# Substitutions in a nanobody designed against Actinomadura Clp protease

Target, Clp protease from Actinomadura (possibly a single domain): MGRTYVDSVLVRAAEEARGRGARLTEAEHLLLALAAEAEGDAPDLLSPAGLDRRAVERALAREFEDGLAAAGVSVADRELLEPRGSARNPSDMGESGRRVLEVAMTLARKRDLGPAHILLGLLELKVGTVPRAFALAGVDVDDLKARTLAVLDERGKTD

Starting nanobody, numbered sequentially along the chain: QVQLVESGGGLVQAGGSLRLSCAASGRTFSSYNMAWFRQAPGKEREFVAAVYWDGDTIYADSVKGRFTISRDNAKNTVFLQMNSLKPEDTAVYYCAATTNPLFVRFQNFWDYWGQGTQVTVSS

Structure prediction before any mutation:
Amino acid sequence: MGRTYVDSVLVRAAEEARGRGARLTEAEHLLLALAAEAEGDAPDLLSPAGLDRRAVERALAREFEDGLAAAGVSVADRELLEPRGSARNPSDMGESGRRVLEVAMTLARKRDLGPAHILLGLLELKVGTVPRAFALAGVDVDDLKARTLAVLDERGKTD
Amino acid sequence: QVQLVESGGGLVQAGGSLRLSCAASGRTFSSYNMAWFRQAPGKEREFVAAVYWDGDTIYADSVKGRFTISRDNAKNTVFLQMNSLKPEDTAVYYCAATTNPLFVRFQNFWDYWGQGTQVTVSS
Repeated sequence: MGRTYVDSVLVRAAEEARGRGARLTEAEHLLLALAAEAEGDAPDLLSPAGLDRRAVERALAREFEDGLAAAGVSVADRELLEPRGSARNPSDMGESGRRVLEVAMTLARKRDLGPAHILLGLLELKVGTVPRAFALAGVDVDDLKARTLAVLDERGKTD
Repeated sequence: QVQLVESGGGLVQAGGSLRLSCAASGRTFSSYNMAWFRQAPGKEREFVAAVYWDGDTIYADSVKGRFTISRDNAKNTVFLQMNSLKPEDTAVYYCAATTNPLFVRFQNFWDYWGQGTQVTVSS
């Protein structure tokens, strides 16, 4: 999965960002795009970890709500501040998305970048929305990393 | 290391056509991926089309079927043929180049940029 997959997942992540009113495509939008894939390494890795599309959405919603509560924003104020979709996809990648993609590129080296590379990039994040969402979803990050690395190792044997 | 100069912009009626050119200076043009982005007043710059070094192309959905990107490596030039123009296509159009091919739809992954050429589509 080379250029076509990378372009597809980045478009889908930008669409996720647009639907949420975000100005930038970030790591959580990459995670949502992977969780929405119908087949392949992403659902094969994420589903056993309890991270189907709906679970990811719930974890991100909880992470957002926890952030508002920590800032002292009330429930009524929170409803006014909730994101709304926008007319166009963001044309810039945010810092968390850039970091994920940089890690994924390093892992792929000279091979085609695929969903397991992106997932491992997401799992290597130490701070921010995605690590907090994983924690809220009860994900064993070390186990998911190990399973993702095993998938990447197996694919390297066929190259 | 690459300088890019756009031309061919102008005023055109809706439904009309324009052809933009981007002249590249510097060595190894054939190794670069090339793209067009555009920026309407008050809006963020957005992806229009890209052509990879090997000739593969990708397009923003809003321009598919109406715009065609192409390259001429002998002339160090990339083109954007724009047909069936709409007022929504009004923008400054920028040419961009990079040797990093994976993330072409996002402007912050492009290394070199031209100064832009204005396209205005009247209703």

All structures and effects on binding were computed rather than measured, and are at best informed estimates.

## Q107E

Q107E had a strongly negative predicted effect. In the nanobody's CDR3, Gln107 had hydrogen-bonded to and rested against target Asp92, while its backbone paired with that of Ser91. The mutant could not be placed reliably on the target, probably because glutamate brought a negative charge next to the aspartate. The starting design remained the template.

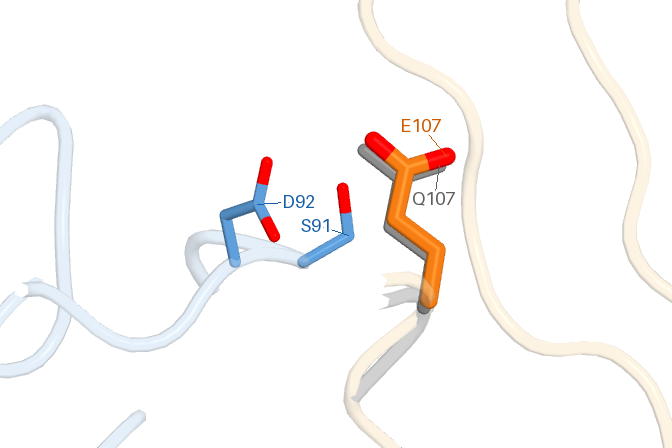
Q107E overlaid on the template's pose near target Ser91 and Asp92, with the old side chain gray, the new one orange and target residues blue. Each close-up shows one of several predicted models, with close polar atoms joined by dashes; the text counts only contacts that most of the models share.

## F106N

F106N gave a large predicted loss. Phe106 of CDR3 had lain against target Leu10, Thr25, Asp92 and Met93, spanning a helix and neighboring loops. No dependable binding geometry emerged with asparagine, which was presumably too small and polar to replace the ring.

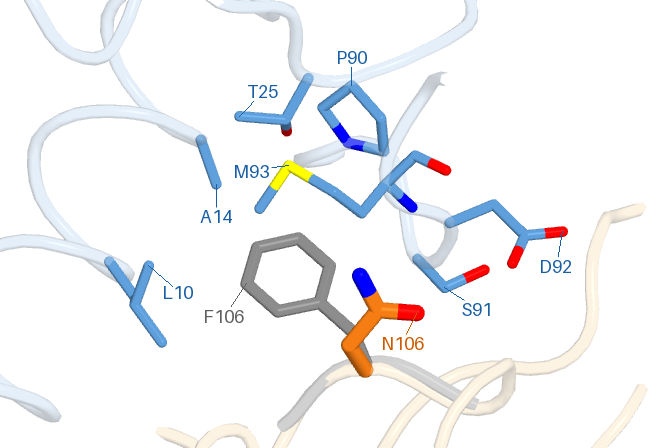
F106N overlaid on the template's pose among target Leu10, Thr25, Asp92 and Met93.

## D56G

The calculation strongly disfavored D56G. Asp56 in CDR2 had formed a salt bridge with target Arg3, and without it the nanobody's position became uncertain. The missing charge was the likely cause, although glycine may also have loosened the loop.

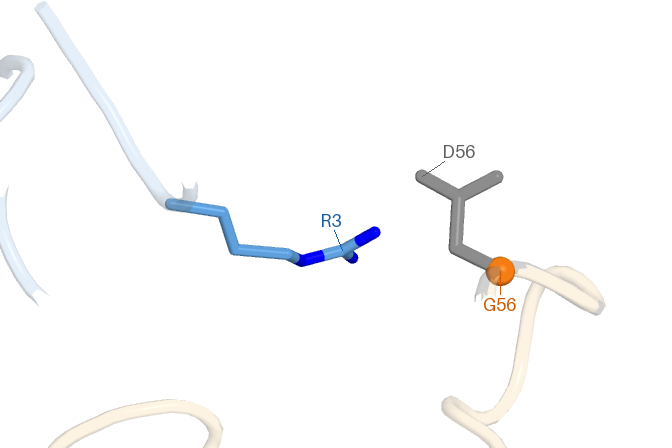
D56G overlaid on the template's pose beside target Arg3.

## L102K

L102K was predicted to be harmful. Leu102 of CDR3 had made a nonpolar contact with target Met105, and the mutant yielded no trustworthy complex. A charged amine was probably a poor partner for the methionine.

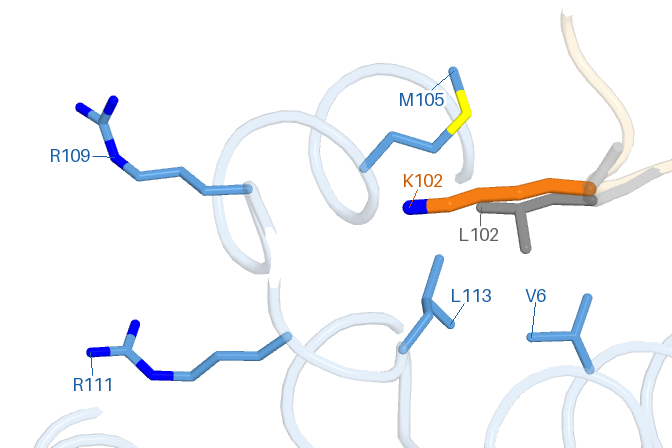
L102K with target Val6, Met105, Arg109, Arg111 and Leu113.

## N108Y

For N108Y, the predicted effect was strongly negative. Asn108 in CDR3 had rested on target Asp92 and hydrogen-bonded to the Met93 backbone. With tyrosine the binding mode was unresolved, suggesting that a bulky ring could not reproduce the short amide's fit against this loop.

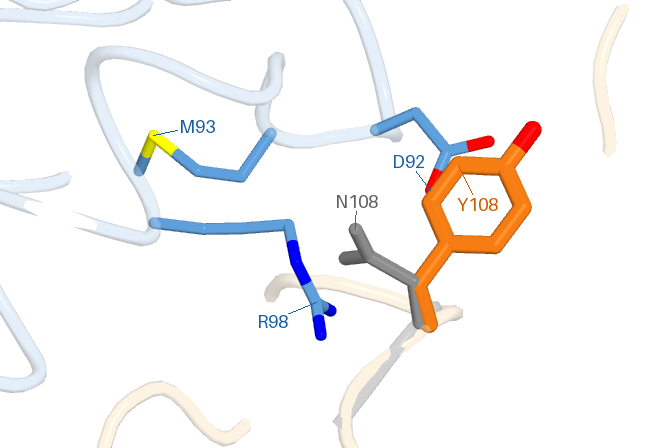
N108Y overlaid on the template's pose near target Asp92, Met93 and Arg98.

## F103Y

F103Y was heavily disfavored by the calculation. Phe103 of CDR3 had occupied a hydrophobic patch formed by target Val6, Leu10, Leu101 and Met105. Adding a hydroxyl left no reliable pose, perhaps because the patch offered neither room nor a hydrogen-bonding partner for it.

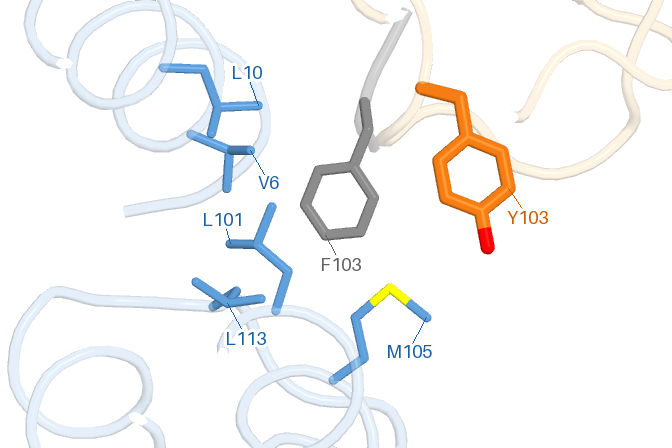
F103Y overlaid on the template's pose among target Val6, Leu10, Leu101 and Met105.

## F103I

F103I produced a predicted gain, and this mutant became the template. Whereas phenylalanine had reached across the hydrophobic patch, Ile103 only grazed target Val6 in this model, so the contacts did not explain the gain. A smaller side chain that was still nonpolar may have let CDR3 settle more easily.

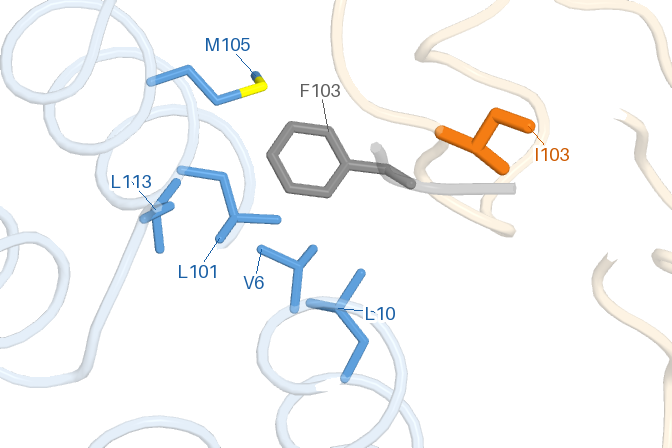
F103I with target Val6, Leu10, Leu101 and Met105.

## W53S

The predicted effect of W53S was negative. Trp53 in CDR2 had only brushed target Arg3, and serine made no persistent contact, although nanobody Ile103 now lay against target Leu101. These small changes did not account for the loss; the tryptophan may have supported the shape of the binding loops.

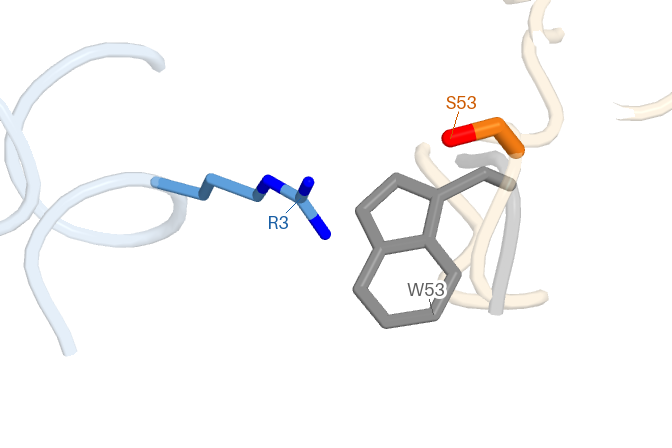
W53S near target Arg3.

## R105G

R105G was predicted to be very harmful. Arg105 of CDR3 had formed a salt bridge with target Asp7 and leaned on Val11 in the same helix. Glycine could supply neither interaction, which probably explained why the mutant found no well-defined position.

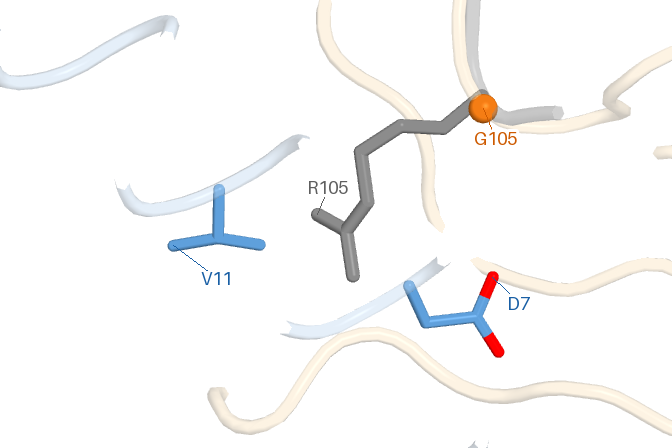
R105G with target Asp7 and Val11.

## R105Y

R105Y also brought a large predicted loss and an unreliable complex. Tyrosine offered bulk that might have covered target Val11, but no positive charge for Asp7. Together with the glycine mutant, this suggested that the site needed arginine's charge or flexible reach, and that size alone was insufficient.

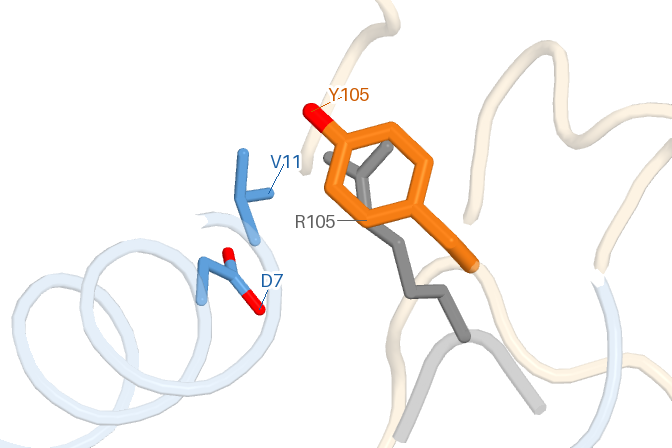
R105Y with target Asp7 and Val11.

## F106Y

F106Y was strongly disfavored. The ring that had contacted target Leu10, Thr25, Asp92 and Met93 was retained, yet the mutant could not be positioned with confidence. As with asparagine, a polar group seemed unwelcome here, and the hydroxyl may also have crowded the site.

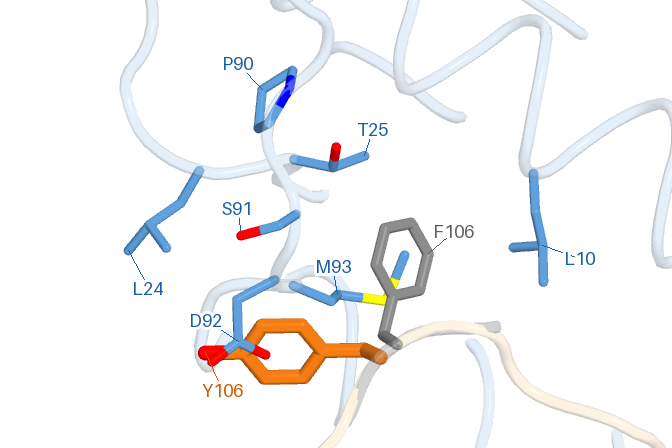
F106Y overlaid on the template's pose among target Leu10, Thr25, Asp92 and Met93.

## D54E

D54E resulted in a predicted loss. Both aspartate and glutamate at this CDR2 position formed a salt bridge with target Arg3, so the contacts gave no clear reason. The longer, more flexible glutamate may have held that bridge in a less favorable geometry.

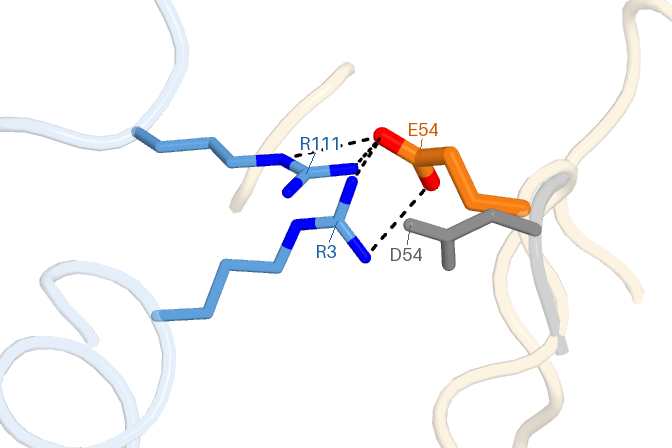
D54E with target Arg3 and Arg111.

## Q107R

Q107R was predicted to be helpful and was carried into the template. Glutamine's hydrogen bond to target Asp92 gave way to a salt bridge, and Arg107 lay along both Ser91 and Asp92, pairing backbones with Ser91. Elsewhere, nanobody Leu102 reached target Val6, and nanobody Asn108 gained a backbone hydrogen bond with Asp92. Given the opposite result with glutamate, charge complementarity was the likely explanation.

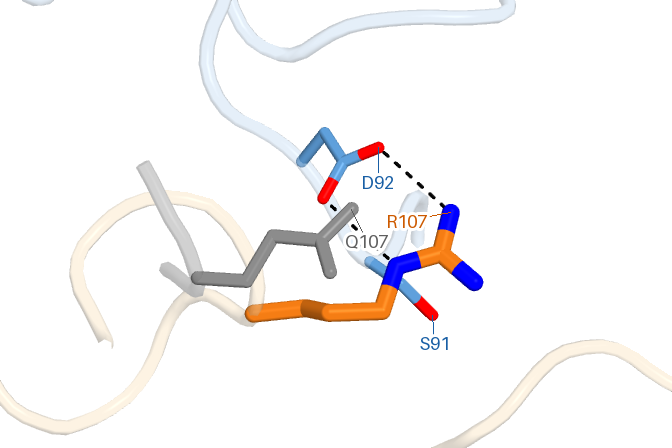
Q107R with target Ser91 and Asp92.

## W110F

The calculation favored W110F, which joined F103I and Q107R in the template. Neither tryptophan nor phenylalanine at this CDR3 position touched the target consistently, but nanobody Pro101 gained a contact with target Met105. The benefit was presumably indirect, perhaps a shift in the loop around the smaller ring.

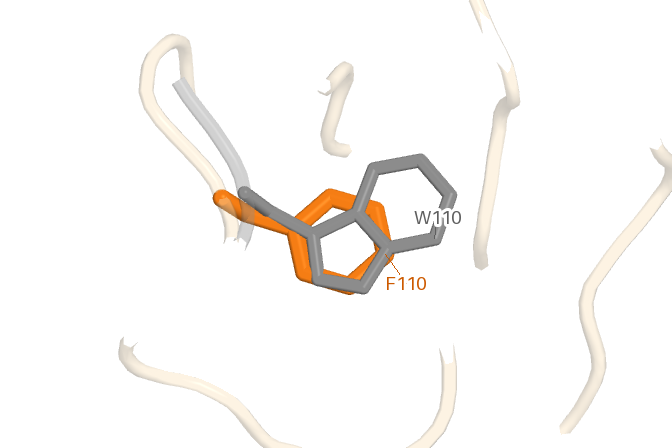
W110F, with no target residue close enough to be drawn.

## P101S

P101S had a negative predicted effect. Pro101 in CDR3 had rested on target Met105, whereas serine merely skimmed Arg3. Nanobody Leu102 also lost its contact with target Val6, and nanobody Asn108 its backbone hydrogen bond with Asp92. Proline therefore seemed to provide both a nonpolar surface and rigidity that kept the loop in place.

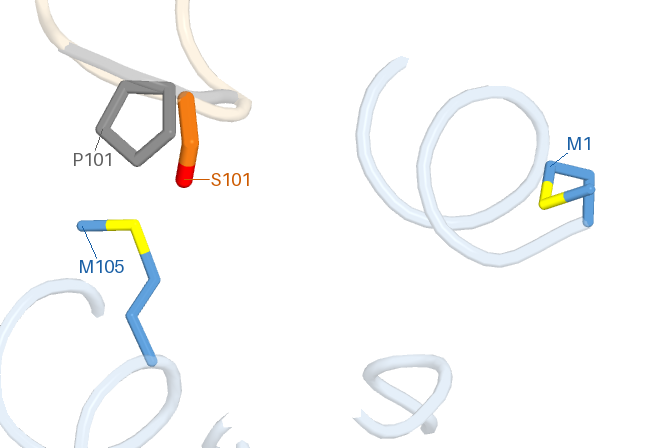
P101S with target Met1 and Met105.

## R107Y

R107Y was predicted to be harmful. Tyr107 kept the backbone pairing with target Ser91 and still lay against Ser91 and Asp92, but the salt bridge disappeared. In the nanobody, Phe106 exchanged a contact with target Ala14 for one with Ser91, and Asn108 traded its backbone hydrogen bond with Asp92 for a different hydrogen bond to that residue. Packing apparently could not substitute for positive charge.

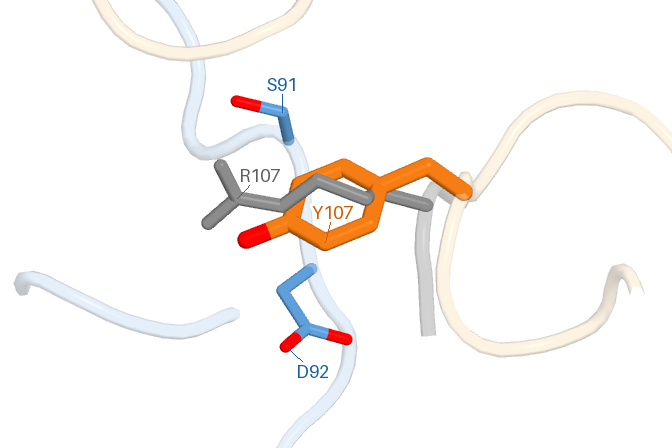
R107Y with target Ser91 and Asp92.

## I103K

I103K caused a large predicted loss. In the current template, Ile103 sat against target Leu10 and Leu101, and lysine left the complex without a credible arrangement. Burying a charge among these leucines was probably costly, consistent with the patch's intolerance of the tyrosine hydroxyl.

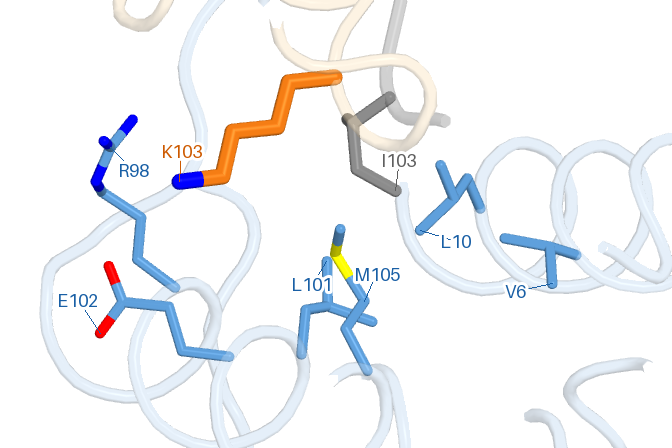
I103K overlaid on the template's pose near target Val6, Leu10, Leu101 and Met105.

## F103I+Q107R+W110F

The best design combined F103I+Q107R+W110F. It was predicted to bind far better than the starting nanobody, and its interface was modelled with confidence.

Final sequence: QVQLVESGGGLVQAGGSLRLSCAASGRTFSSYNMAWFRQAPGKEREFVAAVYWDGDTIYADSVKGRFTISRDNAKNTVFLQMNSLKPEDTAVYYCAATTNPLIVRFRNFFDYWGQGTQVTVSS

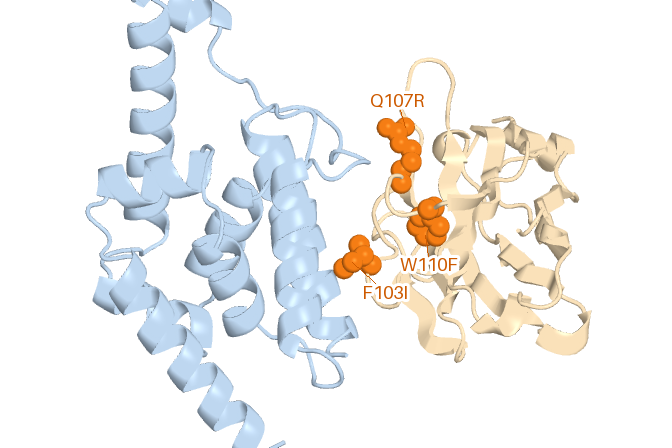
The final complex, with the target pale blue, the nanobody pale orange and the side chains of F103I+Q107R+W110F as orange spheres.

## What the predictions favored against this target

CDR3 carried most of the interface. The predictions favored nonpolar side chains on the target's hydrophobic surface: nanobody Pro101 and Leu102 against Met105, Ile103 against Leu10 and Leu101, and Phe106 between Leu10 and Met93. Every polar or charged replacement at these positions was disfavored, even an added hydroxyl. Nanobody Phe109 also contacted target Met93 and Arg98 but was not varied.

Around this core, the calculation favored complementary charges: nanobody Arg105 for target Asp7, Arg107 for Asp92, and Asp54 and Asp56 for Arg3. Removing a charge, placing an acid beside Asp92 or lengthening Asp54 gave predicted losses. At nanobody position 108, a compact amide suited the target's Met93 backbone better than a bulky ring.

Residues with little direct contact also mattered, with tryptophan preferred over serine at nanobody position 53 and phenylalanine over tryptophan at 110. The framework went untested, including its Glu46 salt bridge to target Arg88 and the like-charge approaches of Lys43 to Arg88 and Asp61 to target Glu15. Overall, the predictions favored a snug nonpolar center, kept free of polar groups and flanked by well-placed salt bridges.